# Nanobody variants against an Immunity protein 35 domain-containing protein

The nanobody covered a largely acidic surface of its target, an Immunity protein 35 domain-containing protein. Strands and loops rich in aspartate and glutamate made up much of the site, alongside a hydrophobic patch of phenylalanines and valines. All structures and outcomes here were computed, and none rests on a binding measurement.

Target sequence, possibly one domain of the protein: MGAQYYGADSENGDRIDDPSEDALFMMISDLNSSDNTFVVVQPDEDAPLWFASVAVLDEGGYEIVRRDTTRNEHEVTTATSISDIARDLTIWMAARDFPGRPTRQVSEF

Starting nanobody: QLQLVESGGGLVQAGGSMRLSCAASRNIRSARVGWHRQAPGKQRELVAKIKRTKIEYADSVKGRFTISRDNTKNTVYLQMNSLKVEDTAVYYCAAKYGPLEPLYWGQGTQVTVSS

Predicted complex (target, then binder):
Amino acid sequence: MGAQYYGADSENGDRIDDPSEDALFMMISDLNSSDNTFVVVQPDEDAPLWFASVAVLDEGGYEIVRRDTTRNEHEVTTATSISDIARDLTIWMAARDFPGRPTRQVSEF
Amino acid sequence: QLQLVESGGGLVQAGGSMRLSCAASRNIRSARVGWHRQAPGKQRELVAKIKRTKIEYADSVKGRFTISRDNTKNTVYLQMNSLKVEDTAVYYCAAKYGPLEPLYWGQGTQVTVSS
């Protein structure tokens, strides 16, 4: 059984289902510029409608990509604080659609 | 940088079996890995793909081909049974780590099915 909400996969093959903020922090901390350069978080589906990505930059720091096609969102930012990245991504992902999550947006609009 | 090397191709009689291997130069556990094939004068087509435990097959090979992965060897396999002449093609391994990552291809291995 895969993730209930979303899963994090790093280039080196590490996987965490339904990662906590602390788990994301640890995965981002394990990134390096040679053989583990990114981590991706997305629903455990064949064609996910959203993802987040954190990649280490050669010059230092991280590039963060957030894409949600259902909301026409595509943001690219950079940051140096792993704890800020993990916190901000956890907040961002909590507002996404995923398997098993009731759609709160049904009544909003 | 990822290198993919296919092996196991060759000549086989119709109705026979053959197993292809795709060896990766580094960990591919997080990647979507697929087998594609290209027959002479035709477009390259997806045959099978695997990501973690999710598997998909082209209709033309369902029930005859099986994709599998050995994560300890960074290798993905294609078991081909009940081979037909129309399965004759160059078979390519491809891998994609994520939505922003490039698609990597191997150089291909020839499979020839004779009647």

Residues are numbered sequentially along each chain, not by an antibody scheme. Of the nanobody's three binding loops, CDR1 initially lay along target residues S10 to D14, CDR2 reached target D9, R15 and D44, and CDR3 covered target F38, V40, F51 and V65. Each round mutated the incumbent, the best design so far, and was judged against it.

## 1. K51W+K54R

In CDR2, K51 only grazed target Q42, while K54 hydrogen-bonded to the backbone of target D44. The double mutant scored far above the starting design and became the incumbent.

W51 lay against target Q42, D44 and E45, and R54 kept the backbone bond while adding a salt bridge to D44. Binder R32 also gained a hydrogen bond to target Q42. A broad ring beside a positive charge probably suited this acidic loop, though neither mutation was tested alone.

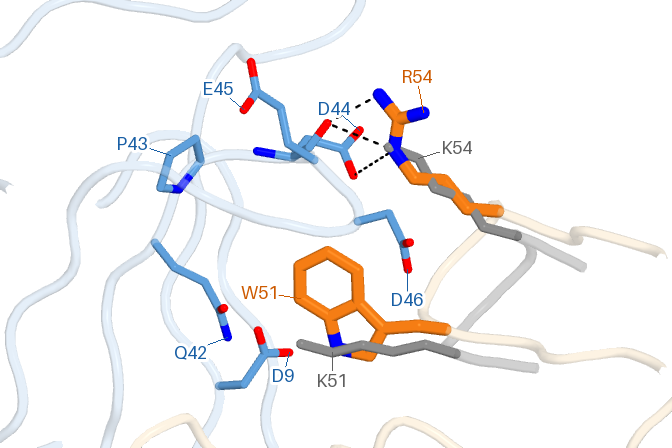
K51W and K54R near target Q42, D44 and E45, with old side chains in gray, new ones in orange and target residues in blue. In every panel, a dashed line is a polar contact in that particular model; the text follows the consensus of the predictions, so the two can differ.

## 2. N27S+W51Y

N27 in CDR1 rested on target N12 and bonded to its backbone, and W51 covered target Q42, D44 and E45. This variant was predicted to bind far worse and was dropped.

S27 made only faint contact, and Y51 traded the loop contacts for hydrogen bonds to target D9 and R15. Those bonds apparently could not replace the fit lost at one or both positions.

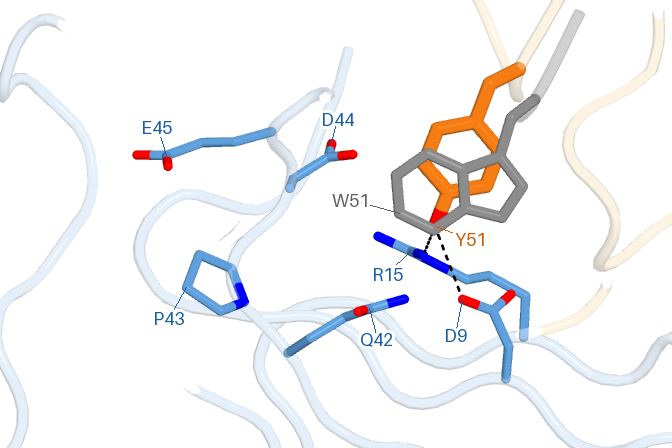
W51Y with target D9, R15, Q42, D44 and E45.

## 3. T53D

T53 in CDR2 had no consistent partner on the target. Aspartate outperformed it in silico and was carried forward.

D53 formed a salt bridge with target R15, and neighbouring binder R52 gained one with target D17. The new negative charge may have eased repulsion between R52 and the target's arginine.

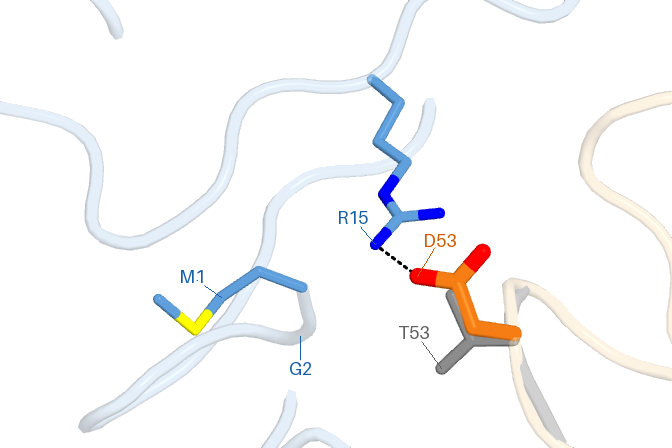
T53D with target M1, G2 and R15.

## 4. S30N+Y97L

S30 in CDR1 hydrogen-bonded to the backbone of target S10, and Y97 in CDR3 leaned on target F38. Together the mutations were predicted to be helpful, and both entered the incumbent.

N30 kept the S10 bond and added others to target R15 and the backbone of G13 and D14. L97 scarcely reached F38, and binder D53 lost its salt bridge. The amide's wider hydrogen bonding is a plausible source of the gain, but its effect was not isolated.

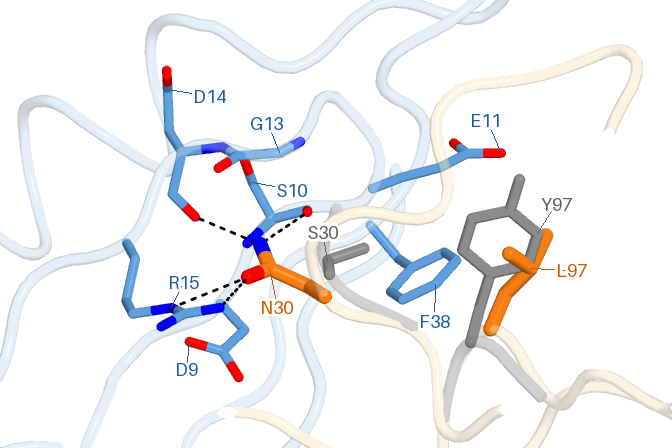
S30N and Y97L with target S10, G13, D14, R15 and F38.

## 5. W51R+L97R

W51 sat against target Q42, D44 and E45, whereas L97 just brushed target F38. The variant scored below the incumbent and was set aside.

R97 formed a salt bridge with target E11. R51 bonded to the backbone of target E45 but lay near positively charged target R15. That repulsion and the missing ring may have outweighed the new bridge.

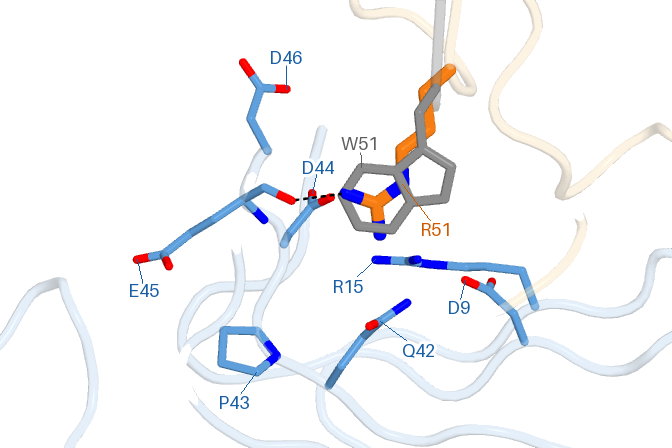
W51R with target R15, Q42, D44 and E45.

## 6. R29Y+L100Y

R29 in CDR1 made hydrogen bonds with target G13 and R15, and L100 in CDR3 nestled against target F51 and V65. The two tyrosines were expected to hurt, so the incumbent stayed.

The nanobody adopted a different pose. Y29 had no lasting contact, while Y100 met target V65, V76 and R67 and left F51. With the whole binder shifted, the cost could not be assigned to either mutation.

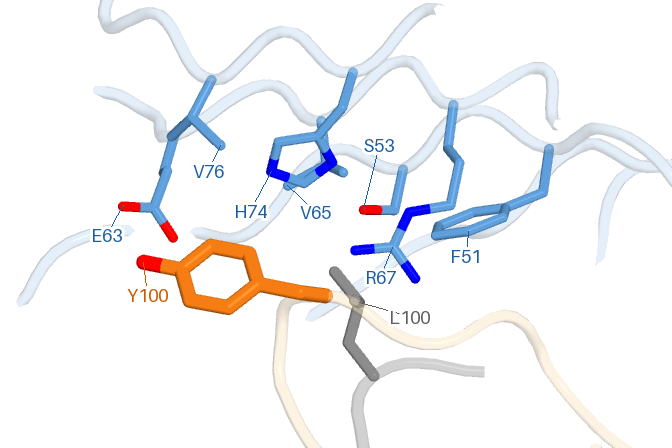
L100Y with target F51, V65, R67 and V76.

## 7. R29N

R29, which lay on target G13 with its charge near target R15, was now changed alone. The result scored about level with the incumbent and was not adopted.

N29 only skimmed those residues. The arginine's contacts may have been worth little, or were offset by charge repulsion.

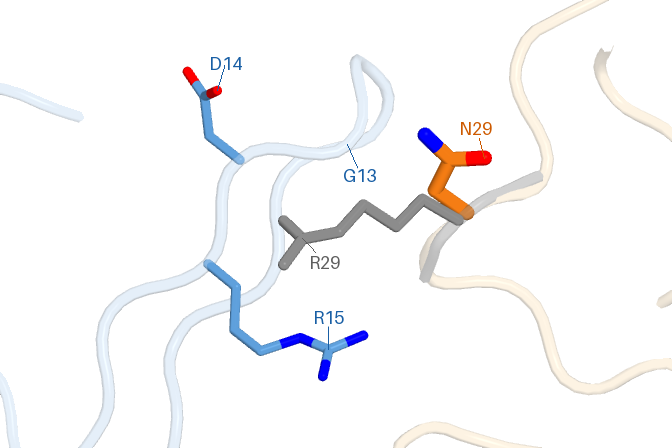
R29N with target G13, D14 and R15.

## 8. E56D+L97R

E56 in CDR2 sat near the like charge of target D46, and L97 was at the fringe of target F38. The pair was predicted to be harmless but brought no gain, leaving the incumbent in place.

D56 remained near D46, so any repulsion presumably persisted. R97 engaged target E11 through a salt bridge and a backbone hydrogen bond, while binder R32 lost its bond to target Q42. Salt bridges often yield little because both charges must shed water.

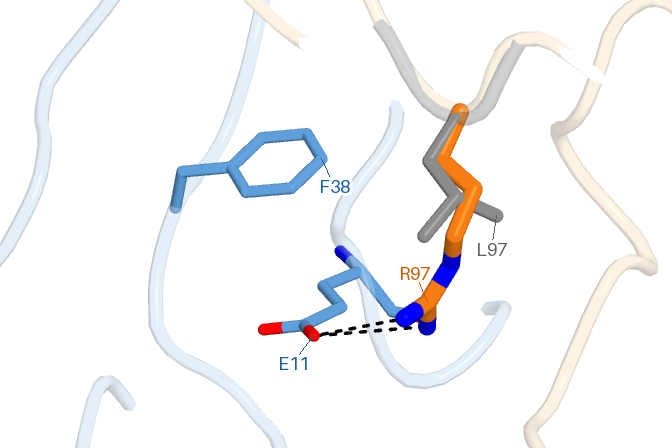
L97R with target E11 and F38.

## 9. R26K+K96Y

Both original residues formed salt bridges: R26 in CDR1 with target E11, and K96 in CDR3 with target E108. The variant underperformed heavily in silico and was discarded.

It could not be placed reliably on the target, so its contacts are unknown. Tyrosine removed one charge and lysine shortened the reach of the other, and either might have mattered.

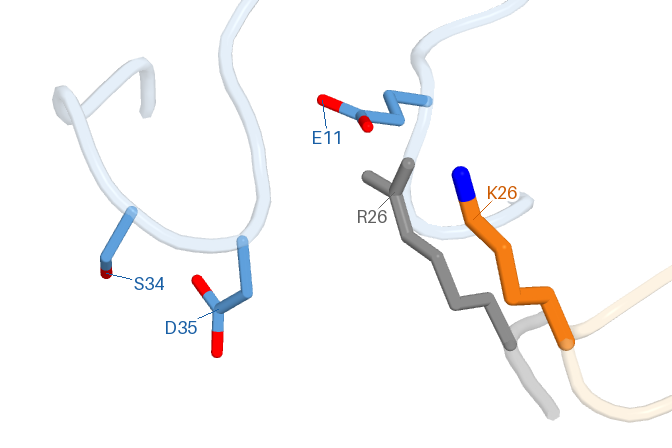
R26K with target E11, S34 and D35.

## 10. N30R+R54T

N30 hydrogen-bonded to target S10, G13, D14 and R15, while R54 held target D44 and touched E45. Predicted binding was far worse, and neither mutation was kept.

R30 retained only the G13 bond from that network, and T54 lost steady contact. Arginine was probably a poor match for the backbone groups around position 30, and threonine too short to reach the acidic loop.

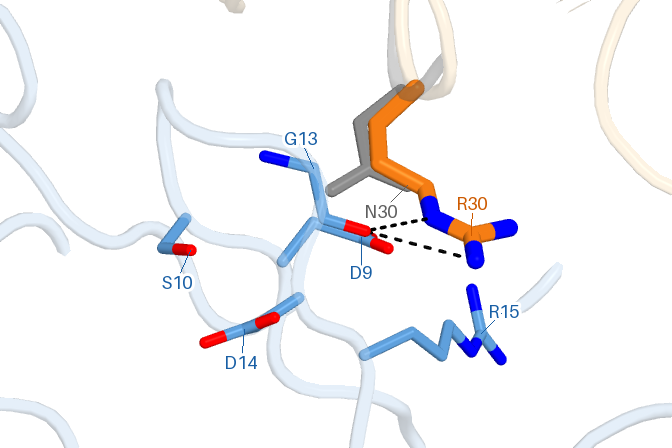
N30R with target D9, S10, G13, D14 and R15.

## 11. W51R

This round changed only W51, whose ring spanned target Q42, D44 and E45. The mutation was predicted to be harmful, and tryptophan stayed.

R51 formed salt bridges with target D9 and D44 but again approached target R15, which lost its hydrogen bonds to binder R29 and N30. Even beside an acidic loop, broad contact from an uncharged ring seemed more valuable than another positive charge.

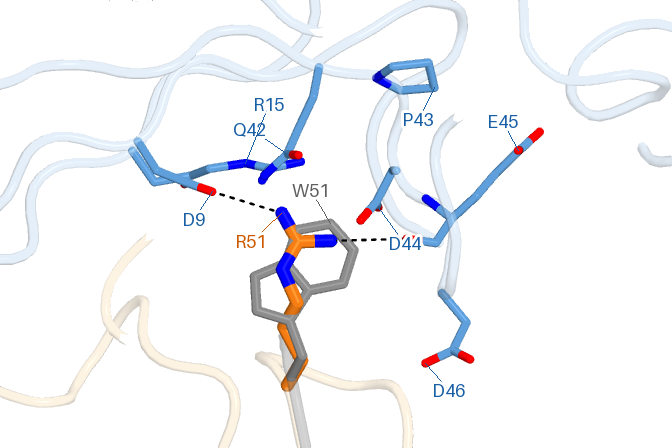
W51R with target D9, R15, D44 and E45.

## 12. A94N

A94, at the base of CDR3, made glancing contact with target F109. Asparagine was expected neither to help nor to hurt, and the incumbent was retained.

N94 found no stable partner, suggesting that this position contributed little to the interface.

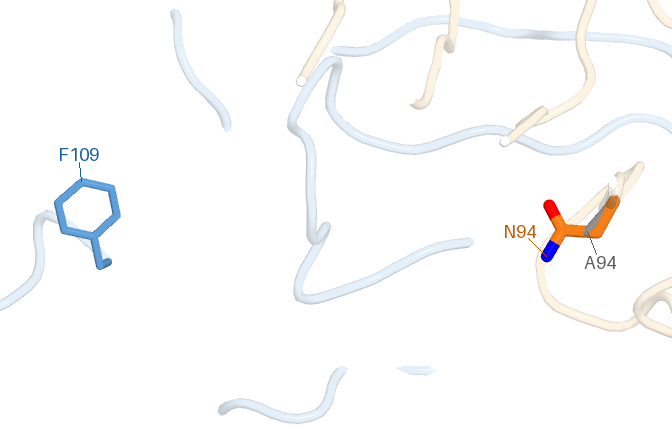
A94N with target F109.

## 13. K49H+W51L

K49 in CDR2 formed a salt bridge with target D46 and a hydrogen bond with target S107, and W51 rested on target Q42, D44 and E45. The combination underperformed in silico and went no further.

H49 touched target F109 in place of both polar partners, and L51 made no sustained contact. Histidine is mostly uncharged and leucine is much smaller than tryptophan, so both could have loosened the hold on the acidic loop.

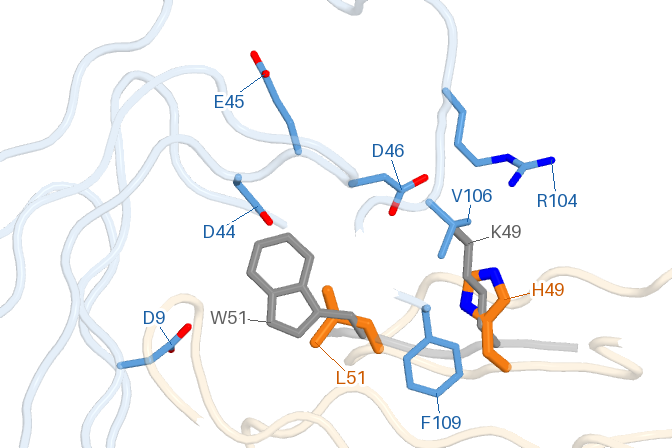
K49H and W51L with target D44, E45, D46 and F109.

## 14. K96H+P99F

In CDR3, K96 paired with target E108, and P99 sat on target V40 and F51. This variant scored below the incumbent, which was kept.

F99 preserved the proline's contacts and extended to target Q42 and P48, but H96 let go of E108. The lost salt bridge may have outweighed the added surface, or the loop may have needed proline's rigidity.

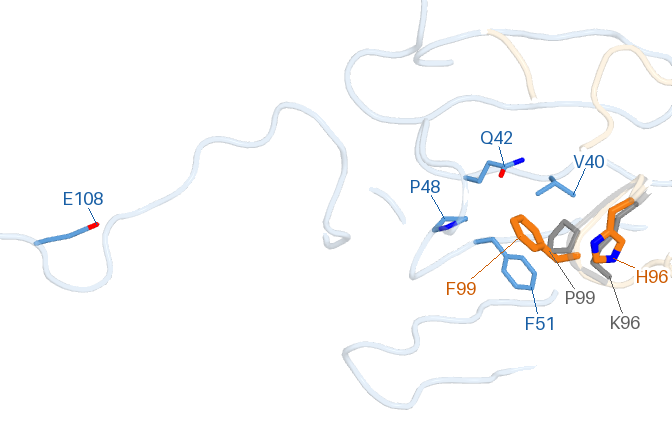
K96H and P99F with target V40, Q42, P48, F51 and E108.

## 15. L100W

L100 occupied the hydrophobic patch at target F51 and V65. With tryptophan there, the nanobody was predicted to bind worse, so leucine remained.

W100 spread over target F38, V40, F51 and S53 but left V65, and binder E101 lost contact with target F38. The larger ring probably disturbed the seating of CDR3 despite touching more of the target.

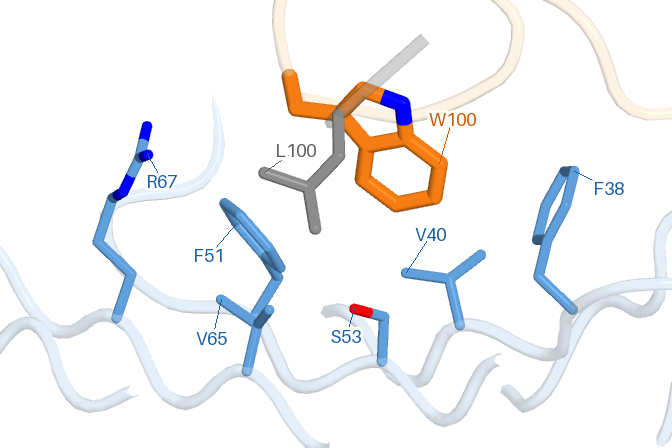
L100W with target F38, V40, F51, S53 and V65.

## 16. W51N+R52Y

W51 covered target Q42, D44 and E45, and R52 formed salt bridges with target D9, D17 and D44. The double mutant scored far below the incumbent and was rejected.

N51 had no dependable contact. Y52 touched target M1 and hydrogen-bonded to target D9, but could not replace the salt bridges. Losing ring and charge together likely removed much of CDR2's grip.

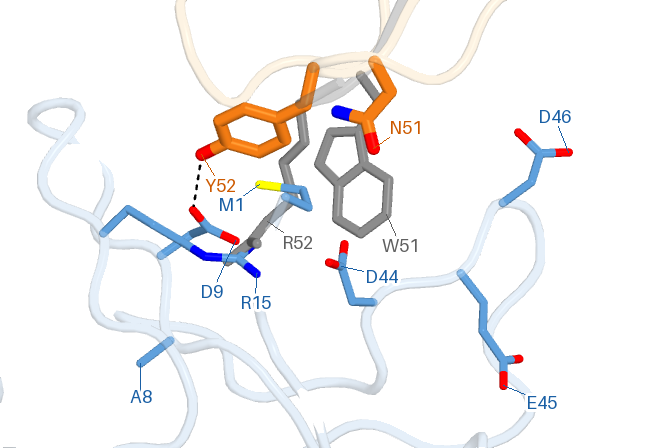
W51N and R52Y with target M1, D9, R15, D44 and E45.

## The resulting design

The best design was the incumbent from round 4, carrying S30N+K51W+T53D+K54R+Y97L. It scored far above the start, and its interface was predicted with confidence.

Final nanobody: QLQLVESGGGLVQAGGSMRLSCAASRNIRNARVGWHRQAPGKQRELVAKIWRDRIEYADSVKGRFTISRDNTKNTVYLQMNSLKVEDTAVYYCAAKLGPLEPLYWGQGTQVTVSS

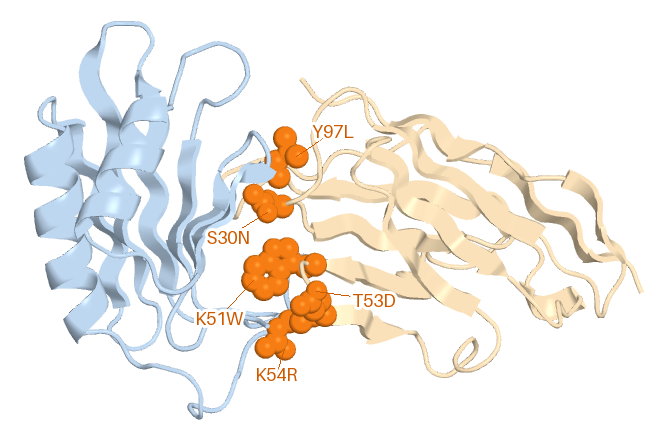
The whole final complex, with the target in pale blue, the binder in pale orange and side chains that differ from the start as orange spheres.

## What this target wants from a binder

The predictions favored tryptophan at binder position 51, lying on target Q42, D44 and E45, with binder R32, K49, R52 and R54 pairing with the surrounding acids. Every variant that replaced W51 scored lower, although only arginine was tested alone. Near target R15, the predictions preferred aspartate to threonine at binder position 53 and disfavored variants adding arginine at 30 or 51.

In CDR1, the favored designs used asparagines at 27 and 30 to bond with the target's backbone. They also kept binder R26 and K96 opposite target E11 and E108. The evidence for all four came from paired mutations.

On the hydrophobic patch, the predictions favored compact binder residues, P99 and L100, and variants with an aromatic ring at either position scored lower. Binder positions 29, 56, 94 and 97 tolerated some change. Overall, the predictions argued against giving up the salt bridges to the target's acids, and against adding bulk or charge merely to make more contacts.